A phenylalanine on a helix of leucine-rich repeat-containing protein 57 is the landmark of the site explored here. The binder is a nanobody, which meets this aromatic ring and the surrounding helices and loops with its three variable loops, CDR1 to CDR3, and part of its framework. All structures and binding outcomes below are computed predictions, not laboratory measurements.

Target sequence: MGQAGSNRAKKDAKAITKKSVQATKIERAKATGILSLHGCKLKRIPDDVFAIEKLNTLDLSNNELVEIPAAIGQLINLKTLKLDSNQLASLPDLSALTKLTNLVLDNNKLASLQALPPALIKLSARNNQLSGLPPSLCSLAHLEVVDVSQNQIASIPSAIASCLSLKELTLDDNRLSQLPTALSQCAKLKALCVRRNRLGPQSIAASILATSAVHIMQLEGNPMTKFDLEAMDGVDAFLLRRKELKDKELHGGLHTDVALCGLD

Starting nanobody: EVQLVESGGGLVQPGGSLTLSCAASGSVSSILAMAWYRQAPGKKRELVAGITRRGIIHYMDSVKGRFTISRDNAKNSVYLQMNSLRAEDTAVYYCAAIVLRGEYEKRYWGQGTLVTVSS

Backbone model:
């Protein structure tokens, strides 16, 4: 009785303190526009969150969320949404979040991405269950940085050529067997990271070396060698673009990059 | 469309020398690089030495200083001078030609020539 009652009282007091801390954060967020419920073991988003119209930044990372209610679309002033490290298998329609520029979805169970925010600049969806680079990304006119490493992506759609603002694309730890010519049409794409894929000597379109903007390319852990890359028709143009980058980054630091794009 | 004929393999004692030759024929103007690979029993085929159309040369670490790759553009031929041969150099050696077909590379292989380094 006494020990069992004491443990119940401890548990109840801890729960009340937890709710008080969250309520205080929600109340402060009404003024600041910033709410972090990071690591709160949430299985559901508290309804009070959706009433905070001033929210610019919402961090719900490292919780136990299985779904996101459509009510998230009410937060029309959001610029940053962190949903990483949850158990999400799907997303609601996010297209109403017209000011959202940064979306973090790492470490979930997402198999597809649809109805994304139209003003998105940065998307991170590392360690999910994507089987292809989602074509929905190709309609995002302002998209600059994409990280979809540690997925099961086997192909890049030809529509990627429409990603005219794309500057960085990270596809490390996927299942790619080809880098298509469409990537060379991404006029601003400077960095292409494709470590630990299935890219062999015949897998890289020559135009990516010859005529694209790419000057940072990461190929470590693919079934190809430094010689395979050096033998490619466009390699001189690519090396010139790399030289221009290194000249701009010459700032007195020691540079010891002995491998070509991570290849031996 | 590109055919490769190797020659020069054989049996040699440790410390000995051999010269491998590979002649390319067919659509040779599209060749971007030529290379020697080797495959020992039970092992994967590995790049030994290669030379690009621009003259960039590559050697695997274990053969540097012992092997020399060279090319005769007039004969569309590549040579591998192998000196100071060791037992671990025993393998079937394959000539390869790397050719651009459209937007992607294609590799053509010779039939292979056996090199045995044995007392």
């Amino acid at each position: 009785m006494g020990q069992a009652g004491s443990n119940r009282a401890k548990k109840d007091a801890k729960a009340i303190t937890k709710k008080s801390v969250q309520a205080t954060k929600i109340e402060r967020a009404k003024a600041t526009g910033i709410l972090s419920l990071h690591g709160c073991k949430l299985k559901r988003i508290p309804d009070d969150v959706f009433a905070i119209e001033k929210l610019n930044t919402l961090d719900l990372s490292n919780n136990e969320l299985v779904e996101i209610p459509a009510a998230i679309g009410q937060l029309i002033n959001l610029k940053t949404l962190k949903l990483d490290s949850n158990q999400l298998a799907s997303l609601p329609d996010l297209s109403a979040l017209t000011k959202l520029t940064n979306l973090v979805l790492d470490n979930n169970k997402l198999a597809s991405l649809q109805a994304l925010p139209p003003a998105l600049i940065k998307l991170s969806a590392r360690n999910n269950q994507l089987s292809g680079l989602p074509p929905s990304l190709c309609s995002l006119a302002h998209l600059e940085v994409v990280d979809v490493s540690q997925n099961q992506i086997a192909s890049i759609p030809s529509a990627i050529a429409s990603c005219l603002s794309l500057k960085e694309l990270t596809l490390d730890d996927n299942r790619l067997s080809q880098l298509p010519t469409a990537l060379s049409q991404c006029a601003k794409l400077k960095a292409l990271c494709v470590r630990r894929n299935r890219l062999g000597p015949q897998s890289i379109a020559a135009s990516i070396l010859a005529t694209s903007a790419v000057h940072i390319m990461q190929l470590e852990g693919n079934p190809m060698t430094k010689f395979d890359l050096e033998a490619m028709d466009g390699v001189d143009a690519f090396l010139l673009r790399r030289k221009e980058l290194k000249d701009k980054e010459l700032h007195g630091g020691l540079h010891t990059d002995v491998a070509l794009c991570g290849l031996d | 469309e590109v055919q490769l004929v190797e020659s020069g393999g054989g049996l040699v004692q440790p410390g000995g020398s051999l010269t491998l030759s590979c002649a390319a024929s067919g659509s040779v103007s599209s060749i971007l690089a030529m290379a020697w690979y080797r495959q020992a029993p039970g092992k994967k085929r590995e790049l030994v030495a290669g030379i690009t159309r621009r003259g960039i040369i590559h050697y695997m670490d274990s053969v540097k200083g012992r092997f020399t790759i060279s090319r005769d553009n007039a004969k569309n031929s590549v040579y591998l001078q192998m000196n100071s041969l060791r037992a671990e150099d025993t393998a079937v050696y394959y000539c390869a030609a790397i050719v651009l077909r459209g937007e992607y590379e294609k590799r053509y292989w010779g039939q292979g020539t056996l090199v045995t380094v044995s007392s």

Numbering is sequential along each chain and follows no antibody scheme. In the starting model, the binder's Ala33, Ala35, Leu47, Thr52, His58 and Ile98 surround that ring, target Phe227. CDR3 also reaches the target stretch from Pro201 to Ser207. This design is the first running best.

## Variant 1: p.Leu100Tyr + p.Glu105Asn

Carrying p.Leu100Tyr + p.Glu105Asn, the binder is predicted to attach to the target more firmly. In CDR3, Tyr100 rests against target Asp233 as the leucine did, while Asn105 stays against target Met232 but lacks the glutamate's hydrogen bond to its backbone. Binder Glu103 trades a hydrogen bond with target Ser207 for one with Thr181.

Removing a negative charge near an acidic surface may help, as may giving the aspartate a more polar neighbour, but neither change can be credited alone. Both enter the running best.

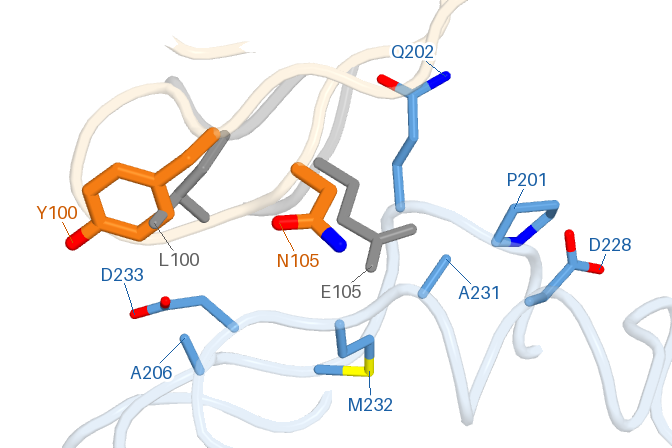
Changes p.Leu100Tyr + p.Glu105Asn near target Met232 and Asp233, with old side chains in gray, new ones in orange and target residues in blue. Throughout, dashed lines are the polar contacts of just the one model drawn; the text counts only contacts that most of the models share.

## Variant 2: p.Gly50Val + p.Glu103Leu

Should p.Gly50Val + p.Glu103Leu be adopted, the target is expected to be held far more weakly. No reliable binding arrangement emerges, so only the old contacts can guide us. Binder Gly50, in CDR2, grazes target Phe227, and a side chain here might crowd the ring. Binder Glu103 hydrogen-bonds to target Thr181, which leucine's hydrocarbon side chain cannot do. Neither change is kept.

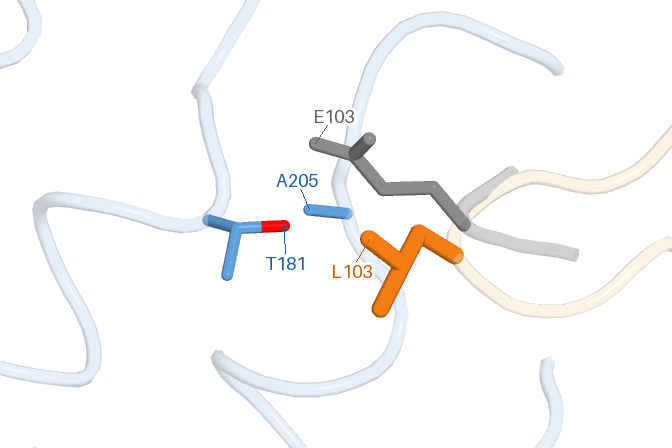
The p.Glu103Leu change, overlaid on the earlier design's pose, beside target Thr181 and Ala205.

## Variant 3: p.Arg54Pro + p.Glu103Gln

With p.Arg54Pro + p.Glu103Gln, the nanobody is predicted to bind far less avidly, and its placement becomes uncertain. In CDR2, proline cannot replace Arg54's salt bridge to target Asp236, and it restricts the backbone. Glutamine keeps the size of binder Glu103 but removes its charge. Either change could be responsible, and the running best stands.

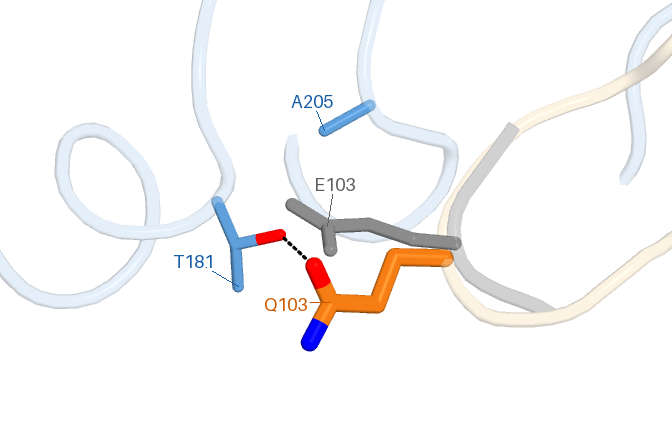
The p.Glu103Gln change beside target Thr181 and Ala205.

## Variant 4: p.Gly50Val + p.Tyr104Asn

The p.Gly50Val + p.Tyr104Asn pair severely compromises predicted affinity, leaving no dependable model of the complex. In the running best, CDR3's Tyr104 lies across target Gln178, Ser203, Ile204 and Ala205 and hydrogen-bonds to Gln178. Asparagine is probably too small to cover that patch, but the accompanying valine prevents us from assigning blame. Both changes are dropped.

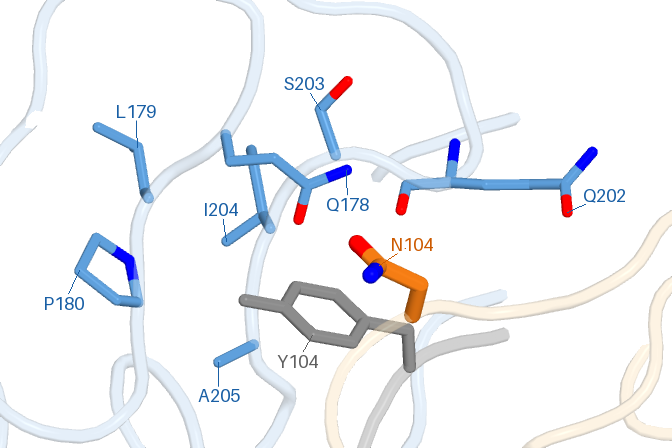
The p.Tyr104Asn change, overlaid on the earlier design's pose, with target Gln178 and Ser203 to Ala205.

## Variant 5: p.Ile98Leu + p.Arg107Gln

What p.Ile98Leu + p.Arg107Gln does to modelled binding, relative to the running best, is improve it greatly. Both changes lie in CDR3. Where Ile98 pressed on target Phe227, Leu98 lightly brushes target Pro201, Asp228, Ala231 and Met232. Binder Arg107 touched target Pro201 and formed a salt bridge with Asp228, whereas Gln107 lies against target Gln202 and hydrogen-bonds to it through the backbone. Binder Tyr104 also gains a hydrogen bond to the backbone of target Leu179.

Notice that a design can lose a salt bridge and still improve, perhaps because the whole loop settles more comfortably. Both changes are carried forward, their separate contributions unknown.

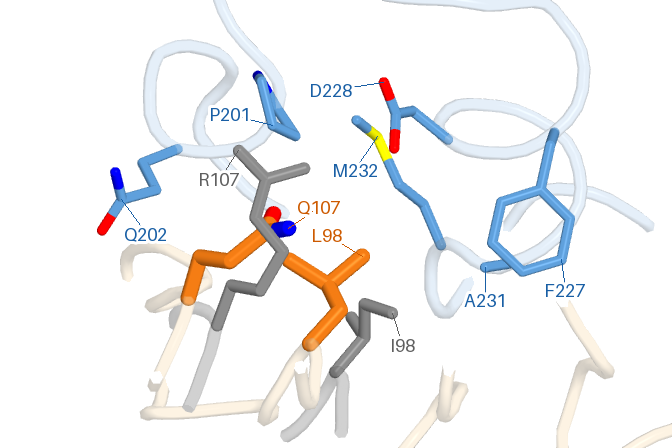
Changes p.Ile98Leu + p.Arg107Gln among target Pro201, Gln202, Phe227 and Asp228.

## Variant 6: p.Arg53Val + p.Glu103Met

Carrying p.Arg53Val + p.Glu103Met, the binder is expected to attach far less firmly. In CDR2, Arg53's salt bridge to target Asp233 disappears, and valine finds no lasting partner. Binder Met103 still touches target Thr181 and keeps the main-chain hydrogen bond with Ala206, but loses the hydrogen bond to Thr181. The bond from binder Tyr104 to target Leu179 goes too. These polar losses plausibly contribute, and the variant is discarded.

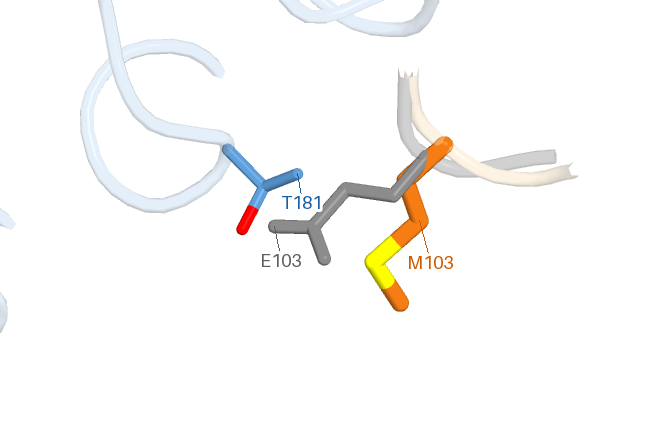
The p.Glu103Met change next to target Thr181.

## Variant 7: p.Leu98Thr + p.Glu103Asp

Should p.Leu98Thr + p.Glu103Asp be adopted, the prediction is that the target will be held more weakly. Binder Thr98, smaller and more polar than leucine, retains only a glancing contact with target Ala231. Binder Asp103 preserves the charge and the main-chain bond with target Ala206, but no longer hydrogen-bonds to target Thr181. Shorter reach at either position may be the cost, and neither change is kept.

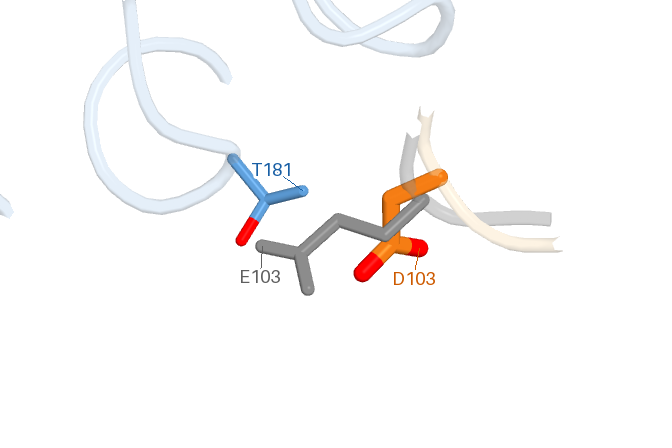
The p.Glu103Asp change next to target Thr181.

## Variant 8: p.Gly50Trp + p.Glu103Tyr

With p.Gly50Trp + p.Glu103Tyr, the modelled nanobody binds far less avidly and cannot be placed with confidence. Tryptophan puts the largest side chain where glycine sat close to target Phe227, while tyrosine replaces the carboxylate beside target Thr181 with a neutral ring. Crowding is plausible at either spot. The running best is unchanged.

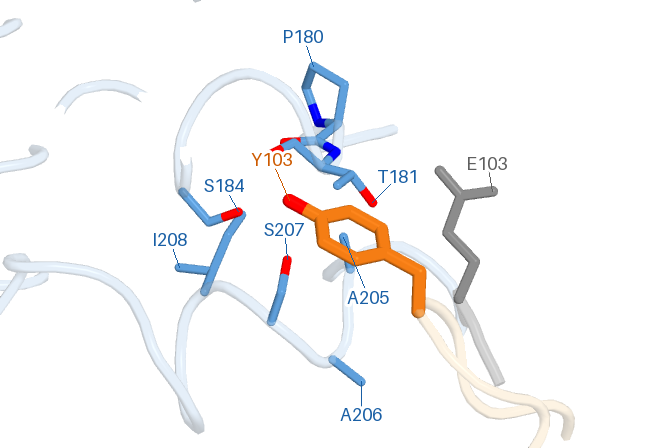
The p.Glu103Tyr change, overlaid on the earlier design's pose, near target Thr181, Ala206 and Ser207.

## Variant 9: p.Tyr100Arg

The p.Tyr100Arg change boosts predicted affinity for the target. Tyrosine simply leaned on target Asp233, whereas the positively charged arginine forms a salt bridge with it. The rest of CDR3 adjusts: Glu103 gains hydrogen bonds to the side chain and backbone of target Ser207, and Asn105 gains one to the backbone of target Pro201. Binder Glu103, Tyr104 and Gln107 lose their bonds to target Thr181, Leu179 and Gln202, respectively.

Because this change comes alone, it earns the credit, with charge pairing the likeliest reason. Arg100 joins the running best.

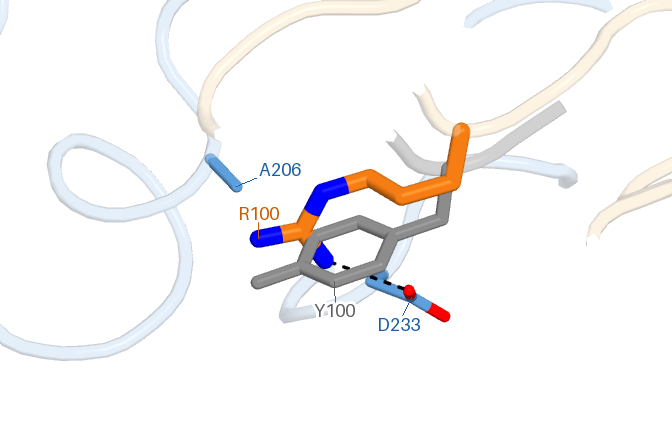
The p.Tyr100Arg change with target Ala206 and Asp233.

## Variant 10: p.Ile56Tyr

What p.Ile56Tyr does to computed binding is essentially nothing. This CDR2 residue keeps its contact with target Glu230 and, as tyrosine, also reaches Phe227. Meanwhile, Leu47 in the binder's framework loses contact with target Thr225. Gain and loss may cancel, and Ile56 stays.

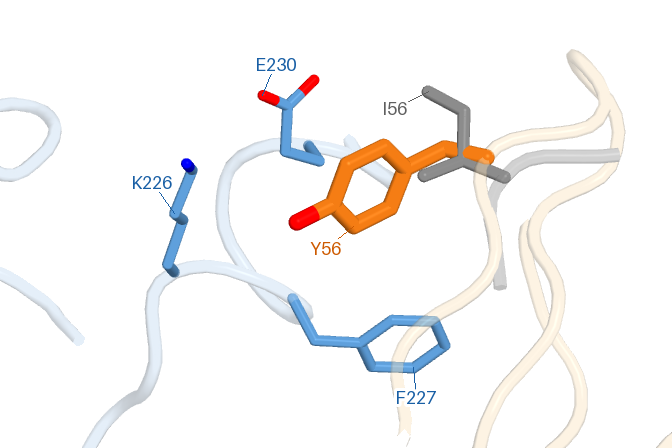
The p.Ile56Tyr change near target Lys226, Phe227 and Glu230.

## Variant 11: p.Thr52Ser + p.Asn105Tyr

Carrying p.Thr52Ser + p.Asn105Tyr, the binder is predicted to attach with about equal firmness. In CDR2, Ser52 keeps threonine's contacts with target Phe227 and Ala231. Binder Tyr105 exchanges the bond to target Pro201 for one to Asp233 and lies against Ala206 and Met232. Binder Arg100 gains contact with target Ala206, but binder Glu103 loses its bonds to target Ser207, and binder Ala35 its contact with target Phe227. The trade appears even, so the running best stands.

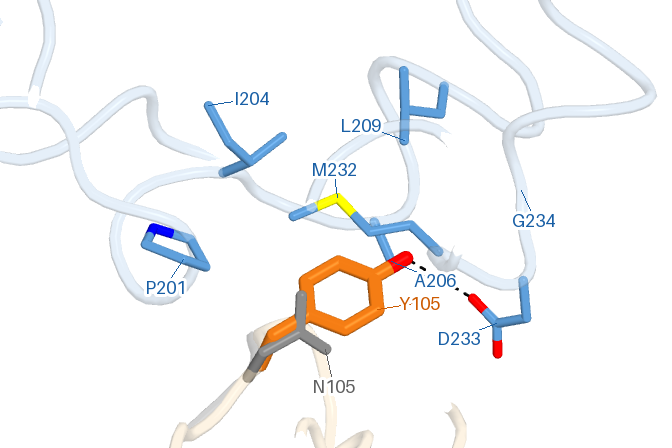
The p.Asn105Tyr change among target Pro201, Ala206, Met232 and Asp233.

## Variant 12: p.Met34Val + p.Gly50Leu

Should p.Met34Val + p.Gly50Leu be adopted, the target is expected to be held far more weakly. Binder Met34, in CDR1, and Gly50 both only skim target Phe227, and the variant yields no trustworthy pose for comparison. Valine could disturb the nanobody's own packing, but added bulk at position 50 is a recurring suspect. Neither change is kept.

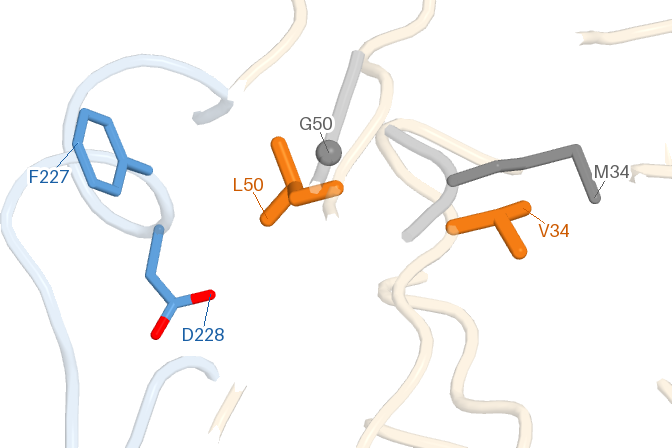
Changes p.Met34Val + p.Gly50Leu near target Phe227 and Asp228.

## Variant 13: p.Gly50Val

With p.Gly50Val alone, the nanobody is predicted to bind far less avidly, again without a settled pose. Glycine's faint contact with target Phe227 understates its role: having no side chain, it probably leaves the space that the ring needs. Gly50 stays.

This change could by itself account for variants 2 and 4, so they tell us little about binder positions 103 and 104. Similar caution applies to the partner changes in variants 8 and 12.

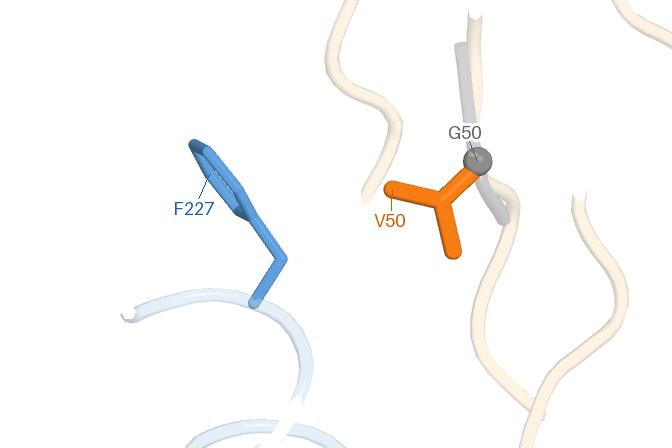
The p.Gly50Val change beside target Phe227.

## Variant 14: p.Ala33Gly + p.Arg100Lys

The p.Ala33Gly + p.Arg100Lys pair leaves predicted affinity about where it was. Losing the methyl group at CDR1 position 33 lightens contact with target Phe227, while binder Lys100 maintains the salt bridge to target Asp233. This suggests that position 100 benefits from positive charge more than from arginine's particular shape. The running best is retained.

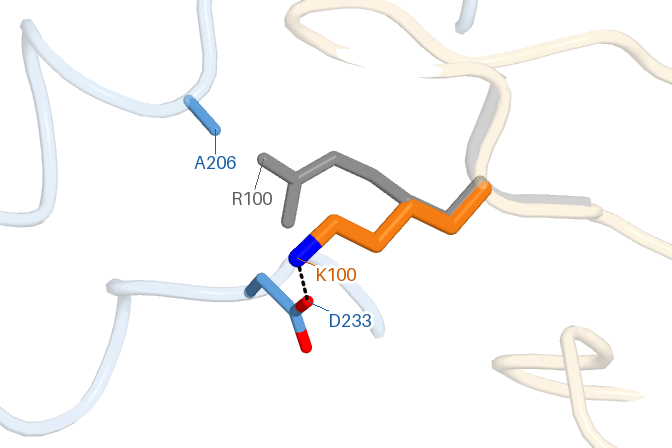
The p.Arg100Lys change with target Ala206 and Asp233.

## Variant 15: p.Thr52Ser

Relative to the running best, p.Thr52Ser does essentially nothing to modelled binding. Serine still meets target Phe227 and Ala231, although binder Ala35 loses its contact with the ring. Threonine's extra methyl group seems dispensable, but removing it brings no gain, so Thr52 stays.

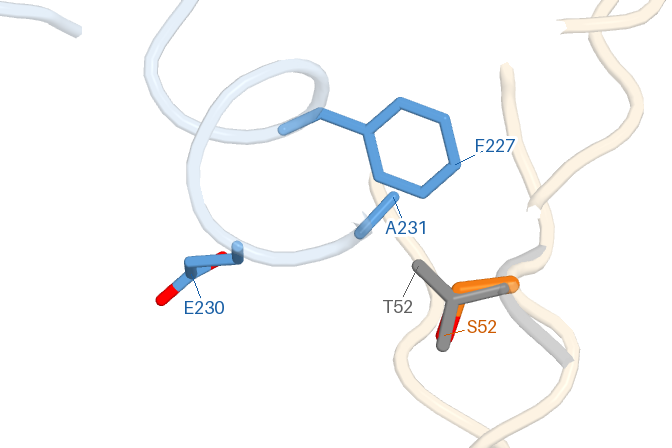
The p.Thr52Ser change near target Phe227, Glu230 and Ala231.

## Variant 16: p.Arg53Gly

Carrying p.Arg53Gly, the binder is expected to attach about as firmly as before. The salt bridge from position 53 to target Asp233 vanishes with nothing in its place, perhaps tolerably because binder Arg100 already pairs with that aspartate. This points toward p.Glu103Met as the problem in variant 6, although that design lacked Arg100 and may have relied more on Arg53. The change is not kept.

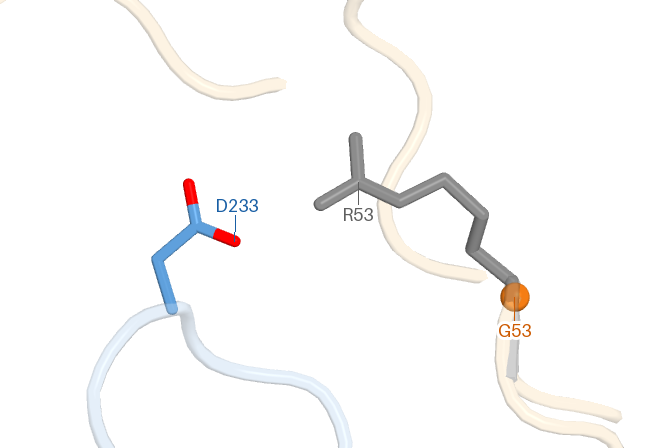
The p.Arg53Gly change beside target Asp233.

## Variant 17: p.Arg54Lys

Should p.Arg54Lys be adopted, the target is predicted to be held about equally tightly. In the running best, binder Arg54 hydrogen-bonds to the backbone of target Glu230, whereas lysine forms a salt bridge with target Asp236. One polar contact seems to substitute for the other, and Arg54 stays.

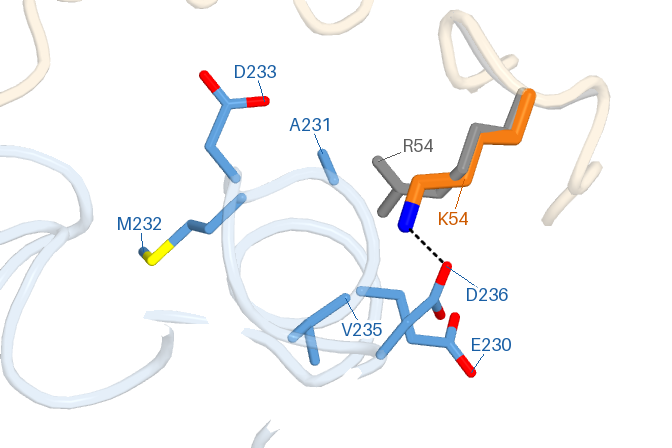
The p.Arg54Lys change near target Glu230, Asp233 and Asp236.

## The overall best

Variant 9 is the best design, with far better predicted binding than the starting nanobody. Relative to that start, it carries p.Ile98Leu + p.Leu100Arg + p.Glu105Asn + p.Arg107Gln, all in CDR3.

Final nanobody: EVQLVESGGGLVQPGGSLTLSCAASGSVSSILAMAWYRQAPGKKRELVAGITRRGIIHYMDSVKGRFTISRDNAKNSVYLQMNSLRAEDTAVYYCAALVRRGEYNKQYWGQGTLVTVSS

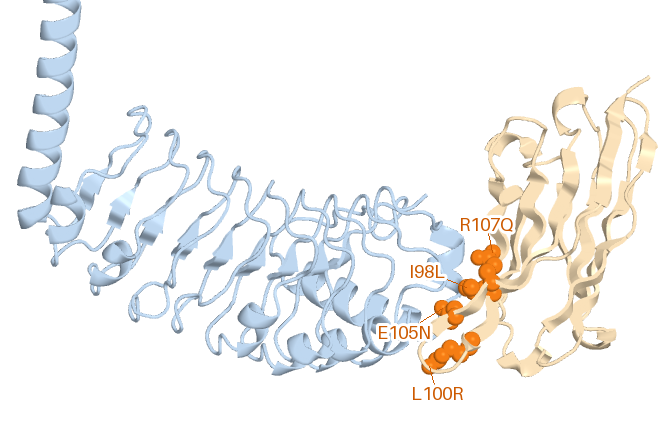
The whole final complex, with the target in pale blue, the binder in pale orange and side chains that differ from the start as orange spheres.

## What this target wants

The predictions favor a binder that leaves room for target Phe227, with glycine at position 50 and Ala33, Ala35, Leu47, Thr52 and His58 around the ring. They also favor a positive side chain at binder position 100, arginine or apparently lysine, facing target Asp233.

Elsewhere in CDR3, they favor Leu98 with Gln107, a pair supported only jointly. Glu103 is worth keeping against target Thr181, Ala206 and Ser207, since every variant replacing it fares worse, though none changes it alone. Binder Tyr104 offers a broad aromatic contact with target Gln178 and Ser203 to Ala205, but its necessity is not established. At binder position 105, neutral asparagine and tyrosine both appear acceptable.

The single changes tried at binder positions 52, 53, 54 and 56 make little predicted difference, suggesting some freedom there. The predictions argue against shortening or neutralizing Glu103 and, most clearly, against putting valine or anything bulkier in place of Gly50.